Tuning a nanobody against a Caenorhabditis MSP domain

The target was an MSP domain-containing protein from Caenorhabditis: MGVELSLDPPVCPIQAMGGKSTHKMINHTDKIIAFKIKSSNNSNYSVNQIFGIIKVSETFTLVITRKPGKPQADKLVIQYVAIGEDVTDAKAVFATPNPTGVFDGETIIKLSAAE

The starting binder was a 126-residue nanobody: QVQLVESGGGSVQAGGSLRLSCAASGNTLYVSTYGWFRQAPGKEREGVAALRAYSGRTYYADSVKGRFTVSLDNAKNTVYLQMNSLKPEDTALYYCAAAENLPVELLFRPGGYAYWGQGTQVTVSA

Co-folded model of the target and the binder:
Amino acid sequence: MGVELSLDPPVCPIQAMGGKSTHKMINHTDKIIAFKIKSSNNSNYSVNQIFGIIKVSETFTLVITRKPGKPQADKLVIQYVAIGEDVTDAKAVFATPNPTGVFDGETIIKLSAAE
Amino acid sequence: QVQLVESGGGSVQAGGSLRLSCAASGNTLYVSTYGWFRQAPGKEREGVAALRAYSGRTYYADSVKGRFTVSLDNAKNTVYLQMNSLKPEDTALYYCAAAENLPVELLFRPGGYAYWGQGTQVTVSA
């Protein structure tokens, strides 16, 4: 039963004091995907790349950074869609409202800096 | 834990309209997908509509496409199903469901959803 896009490791352990964590973002599908990442807390969280493309059997290295701040539960939402080989600009893909492909999805990464 | 409570069911004549509501509460921060399912007596539960909580993208079963619209009010954490041009075949117990991470091929599969409401009855008379 399919996970289309996952992180390895799947848990972001950064606490409220801040820090960085590094994850492989893994495309488990047989399609090229484009992604867009959004945080529920842009004041404290950033990522190394907001848009990207992951080819079949390819991974992308995601680095999540948290500034020091008050303990708070947050999330990253990774929106993704299947794209064709001729697509090279992920940002352009997501400039269209409700981009579509053979499939699409959203993966939520929990950001639970409790202390 | 996510709690889902449906409302808005009732009886209506064919051609009429109803709007179902699904109030979500608890830890909804991590819900990625809401789904509407229905089950008529003697039939299996079937997916009707689904909505991605972040992007707002919607999906519909062919039998309801063009007649039903799913939407989400983020401020109220409430999912709606607007049902227009109702037919007797739409008579069923309607369920709201929620999932955290859900691939597109599981959107209309009950087994993909972790949280369920109790259902609200819709009856459409000829």

Residues are numbered sequentially along each chain, without an antibody numbering scheme. The site consisted mostly of strands and loops. The binder's CDR1 lay against target A73 to K75, I108 and K110, its CDR2 faced a surface including target V77, Q79, D104 and E106, and its CDR3 reached target G2 and E4 near the N terminus. All structures and effects on binding described here were computed, and none was tested experimentally. Each trial added mutations to the working design, the best sequence so far, and was compared with it.

The first trial, Y59K+V104N, greatly increased predicted affinity and became the working design. In CDR2, Y59 had hydrogen-bonded to target D104, whereas lysine formed a salt bridge with it and also reached target G101 and the V102 backbone. In CDR3, V104 had only grazed the target, but asparagine hydrogen-bonded to target E4 and the D104 backbone and packed against F103. Both residues plausibly suited this acidic patch with its accessible backbone, though their contributions could not be separated.

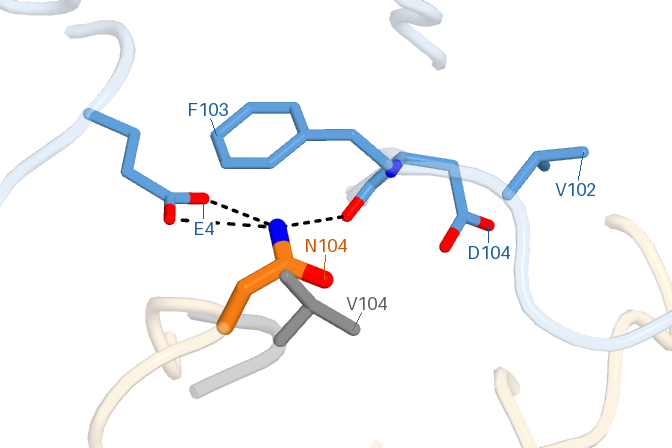
Binder V104N beside target E4, F103 and D104, with the old side chain gray, the new one orange and target residues blue. Only one of the repeated predictions is pictured each time, with dashes for its possible hydrogen bonds; a bond that most other predictions lack is treated as absent in the text.

With E100L+E105Y, both in CDR3, predicted affinity was lower, and the pair was dropped. Binder E100 gave up its salt bridge to target K110 for a leucine that scarcely reached I108. Tyrosine at 105 gained packing and a hydrogen bond at target G2, apparently too little to compensate.

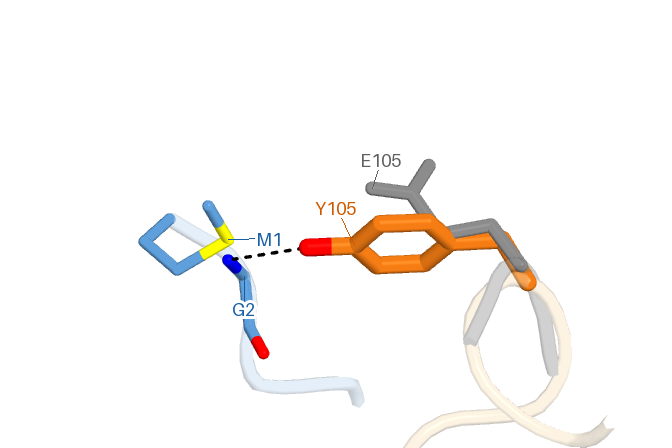
Binder E105Y with target M1 and G2.

R57N+N104G lowered predicted affinity sharply and was discarded. In CDR2, R57 had stretched across target V81 and N98 and formed a salt bridge with D104, while the shorter, neutral asparagine hardly made contact. Glycine at binder position 104 retained only the backbone hydrogen bond to target E4. Either loss could have contributed.

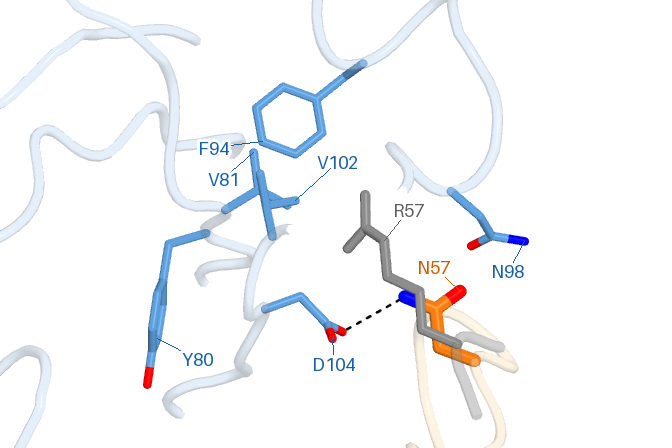
Binder R57N with target V81, N98 and D104.

Predicted affinity was also much lower for S32A+R57Y, so the working design stayed. Alanine in CDR1 packed against target I108 as serine had. Tyrosine at 57, however, merely brushed target F103 and lost the arginine's packing and salt bridge, making it the likelier cause. Bulk seemed a poor substitute for a flexible, positive side chain.

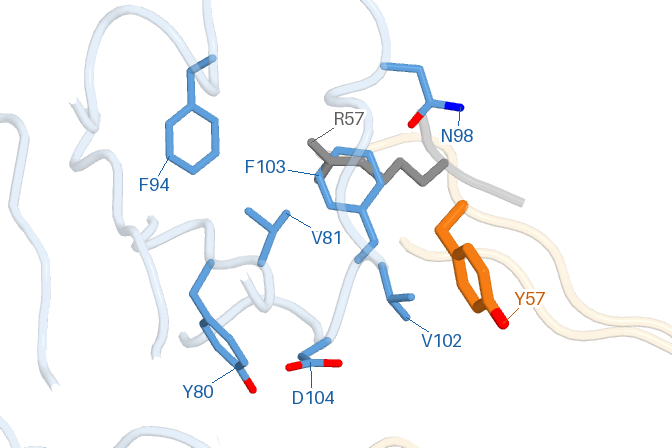
Binder R57Y with target V81, N98, F103 and D104.

L29A+R52K caused a large decrease in predicted affinity and was set aside. Alanine at 29 kept the backbone hydrogen bond to target K75 but lost the leucine's packing along A73 to K75. In CDR2, R52 had lain along target D104 to E106, engaging both the side chain and backbone of D104. Lysine only skimmed E106, and binder K59 lost its salt bridge too. Keeping the charge did not preserve these contacts, perhaps because they needed arginine's broad guanidinium group.

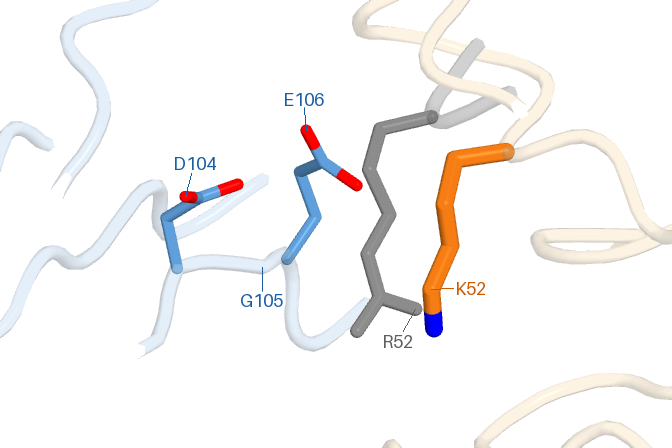
Binder R52K with target D104, G105 and E106.

For S32T+S55F, predicted affinity decreased steeply, and the pair was not kept. In CDR2, S55 had hydrogen-bonded to target E106. Phenylalanine instead packed across target K36, K38, V77, Q79 and E106, but the pose shifted, binder R52 lost its hold on target D104, and T32 made only faint contact. The ring may have been too large for the original arrangement.

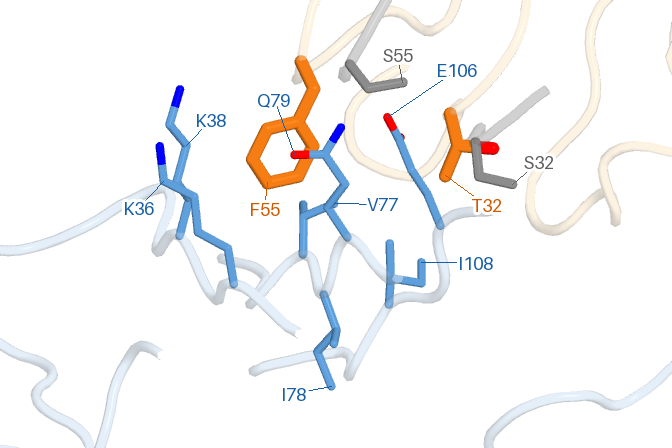
Binder S55F and S32T with target K36, K38, V77, Q79, E106 and I108.

L29A+P103A gave much lower predicted affinity and was also dropped. A29 again lost its packing. In CDR3, P103 had rested on target G2 and E4, while alanine packed on V3 and E4 and gained a backbone hydrogen bond to G2. Binder R52 lost its salt bridge to target D104. Reduced CDR1 packing or a loop loosened by removing proline might explain the result.

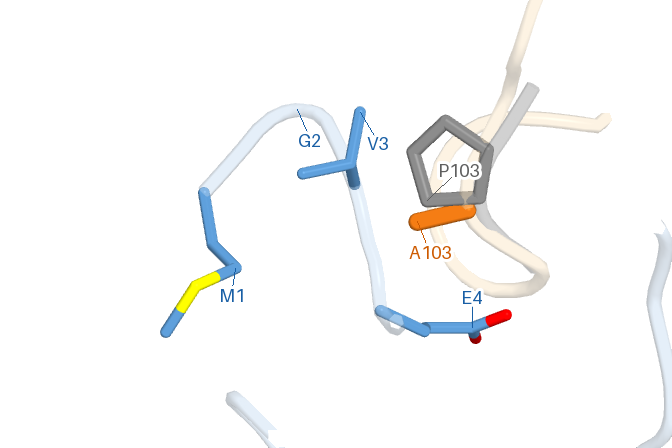
Binder P103A with target G2, V3 and E4.

Next, L29F+S32T increased predicted affinity and was carried forward. Phenylalanine packed against target D74 and K75 and kept the backbone hydrogen bond. Threonine, with its extra methyl group, touched target E106 as well as I108, suggesting a snugger CDR1. Its presence here pointed to S55F as the likelier problem in the earlier pairing. The gain came despite the loss of the salt bridge from binder E100 to target K110, so that bond appeared dispensable.

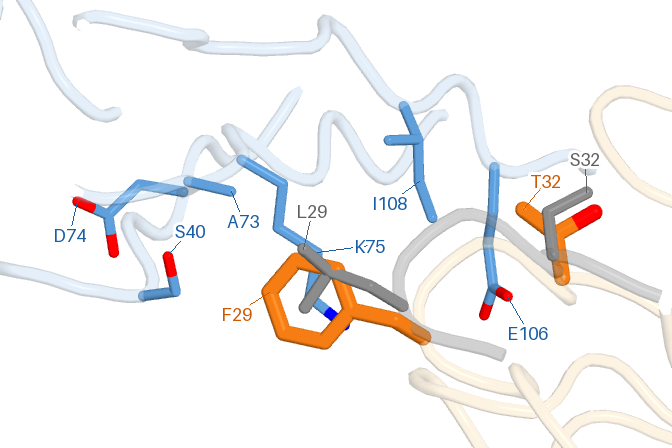
Binder L29F and S32T with target D74, K75, E106 and I108.

K59Y+N104V, which restored two starting residues, made predicted affinity much lower and was discarded. Tyrosine hydrogen-bonded to target D104 but lost the salt bridge and the contacts with G101 and V102. Valine still touched target F103 but could not replace the asparagine's side-chain hydrogen bonds. The lysine and asparagine pair thus mattered with the altered CDR1 too.

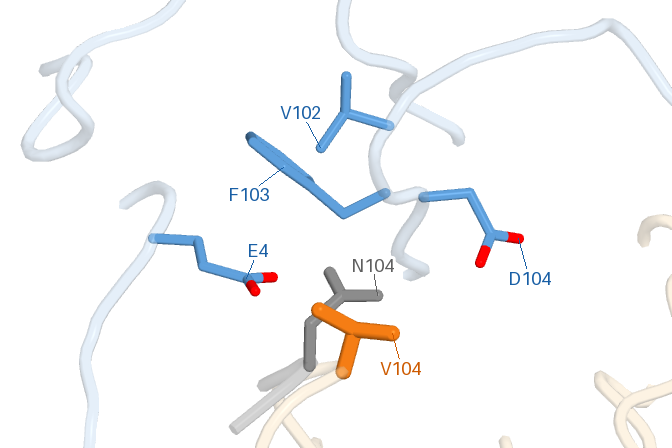
Binder N104V with target E4, F103 and D104.

Y30M+T58L left predicted affinity about the same and was not adopted. Methionine in CDR1 packed against target I108 and K110 as tyrosine had. In CDR2, leucine lost the hydrogen bonds from T58 to target T100 and G101. The small net effect suggested that these bonds contributed little, unless the mutations offset each other.

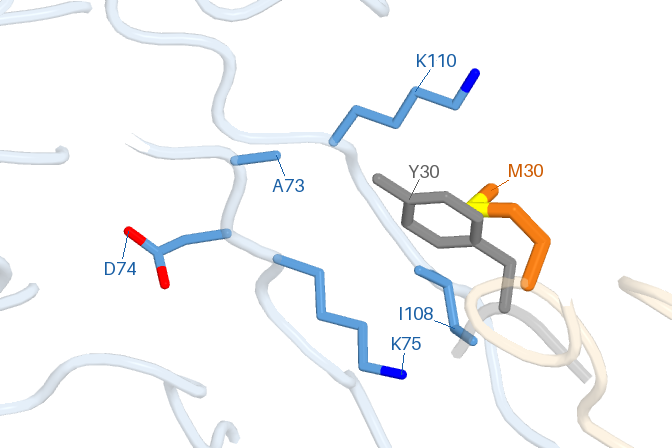
Binder Y30M with target I108 and K110.

Predicted affinity decreased greatly with R52H+P103H, leaving the working design in place. Histidine at 52 touched target E106 but lost the arginine's interactions with D104 and G105. Histidine at 103 packed on target M1, V3 and E4 and hydrogen-bonded to E4. These new contacts apparently could not make up for losing the arginine, the proline or both.

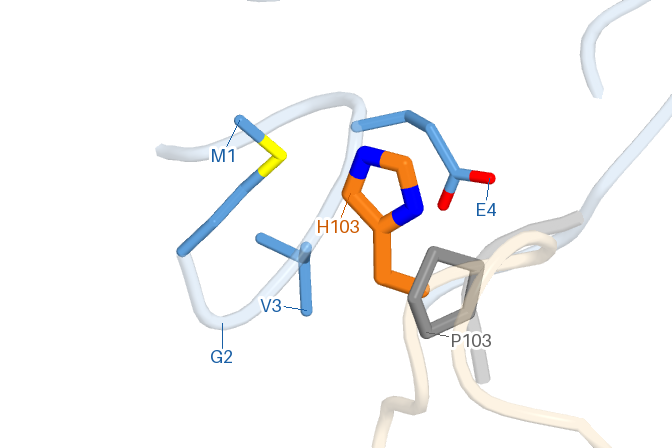
Binder P103H with target M1, V3 and E4.

With Y30H+T58D, predicted affinity was essentially unchanged, and the pair was not retained. Histidine made only marginal contact with target I108 and K110, where tyrosine had packed, while aspartate kept hydrogen bonds to target T100 and G101. Both binder positions again seemed tolerant.

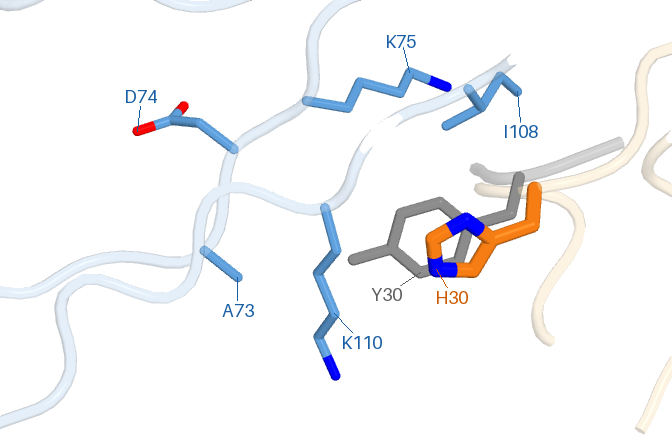
Binder Y30H with target I108 and K110.

Y30D+P103F decreased predicted affinity and was dropped. Aspartate exchanged the tyrosine's packing for a salt bridge to target K110, and phenylalanine lay on target V3 and E4 rather than G2 and E4. The contacts did not clearly explain the decrease, although a role for proline in shaping CDR3 would fit all three replacements at 103.

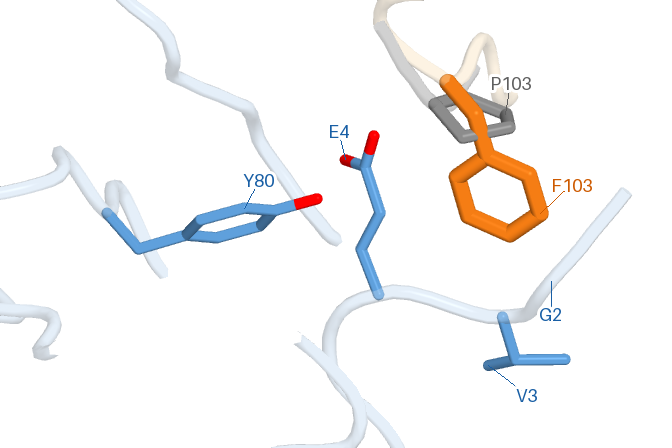
Binder P103F with target G2, V3 and E4.

Predicted affinity was higher with F29M+Y54H, which became the working design. Methionine preserved the phenylalanine's contacts with target D74 and K75. In CDR2, Y54 had hydrogen-bonded to target K75 and packed against K75, V77, E106 and I108. Histidine packed less widely but kept the K75 bond and added a side-chain hydrogen bond to E106, while binder S55 lost one to that residue. A compact ring able to donate and accept hydrogen bonds may suit this spot between opposite charges, though methionine could share the credit.

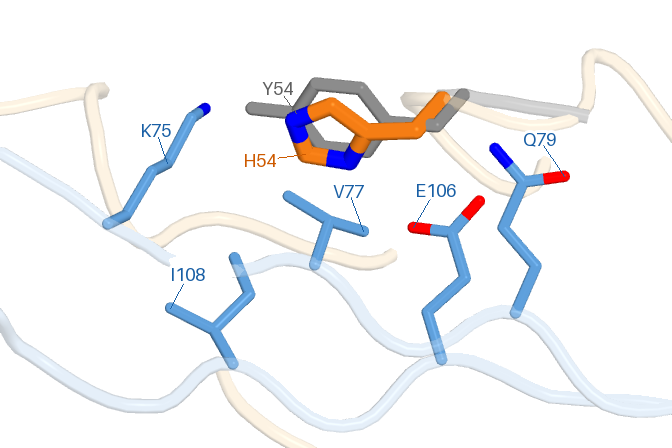
Binder Y54H with target K75, V77, E106 and I108.

H54M+E105N led to a large decrease in predicted affinity and was not kept. Methionine retained packing on target V77 but lost the hydrogen bonds to K75 and E106. Binder residue 105 made little contact as either glutamate or asparagine, so the missing polar ring at 54 was the more plausible cause.

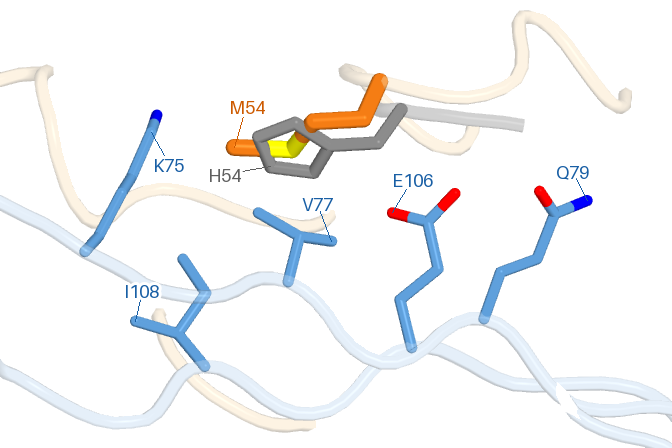
Binder H54M with target K75, V77 and E106.

H54D+R57H gave far lower predicted affinity and was discarded. No reliable pose emerged, so the new contacts were unknown. The mutations removed the histidine linking target K75 and E106 and the arginine lying across V81, N98 and D104. Adding negative charge and removing positive charge near this acidic strand was probably unfavorable.

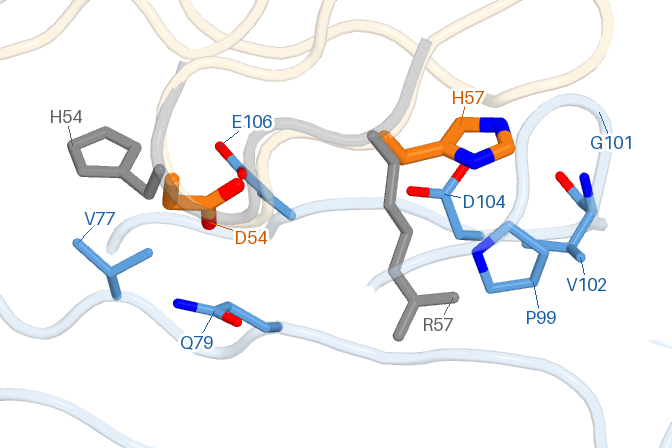
Binder H54D and R57H laid onto the working design's pose, with target V77, D104 and E106.

The best design overall carried L29M+S32T+Y54H+Y59K+V104N relative to the start, with much higher predicted affinity and a confidently modeled interface: QVQLVESGGGSVQAGGSLRLSCAASGNTMYVTTYGWFRQAPGKEREGVAALRAHSGRTKYADSVKGRFTVSLDNAKNTVYLQMNSLKPEDTALYYCAAAENLPNELLFRPGGYAYWGQGTQVTVSA

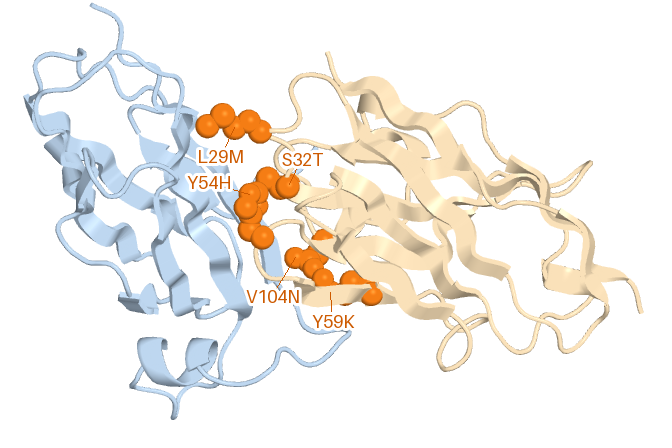
The whole final complex, with the target pale blue, the binder pale orange and side chains that differ from the start as orange spheres.

Although the mutations were always made in pairs, the predictions favored a consistent pattern. The target's acidic D104 to E106 stretch was best met by long, positive side chains in the binder's CDR2, namely R52, R57 and K59, together with a polar ring such as H54 between target K75 and E106 and a small residue such as S55. In CDR3, the predictions favored keeping P103 and using N104 to hydrogen-bond to target E4 and the D104 backbone. In CDR1, they favored a sizable hydrophobic residue at 29 against target D74 and K75, and threonine at 32 against E106 and I108. Binder positions 30 and 58 offered the most freedom. The predictions argued against replacing either CDR2 arginine, even R52 with lysine, trimming 29 to alanine, placing a bulky ring at 55, or putting methionine or aspartate at 54.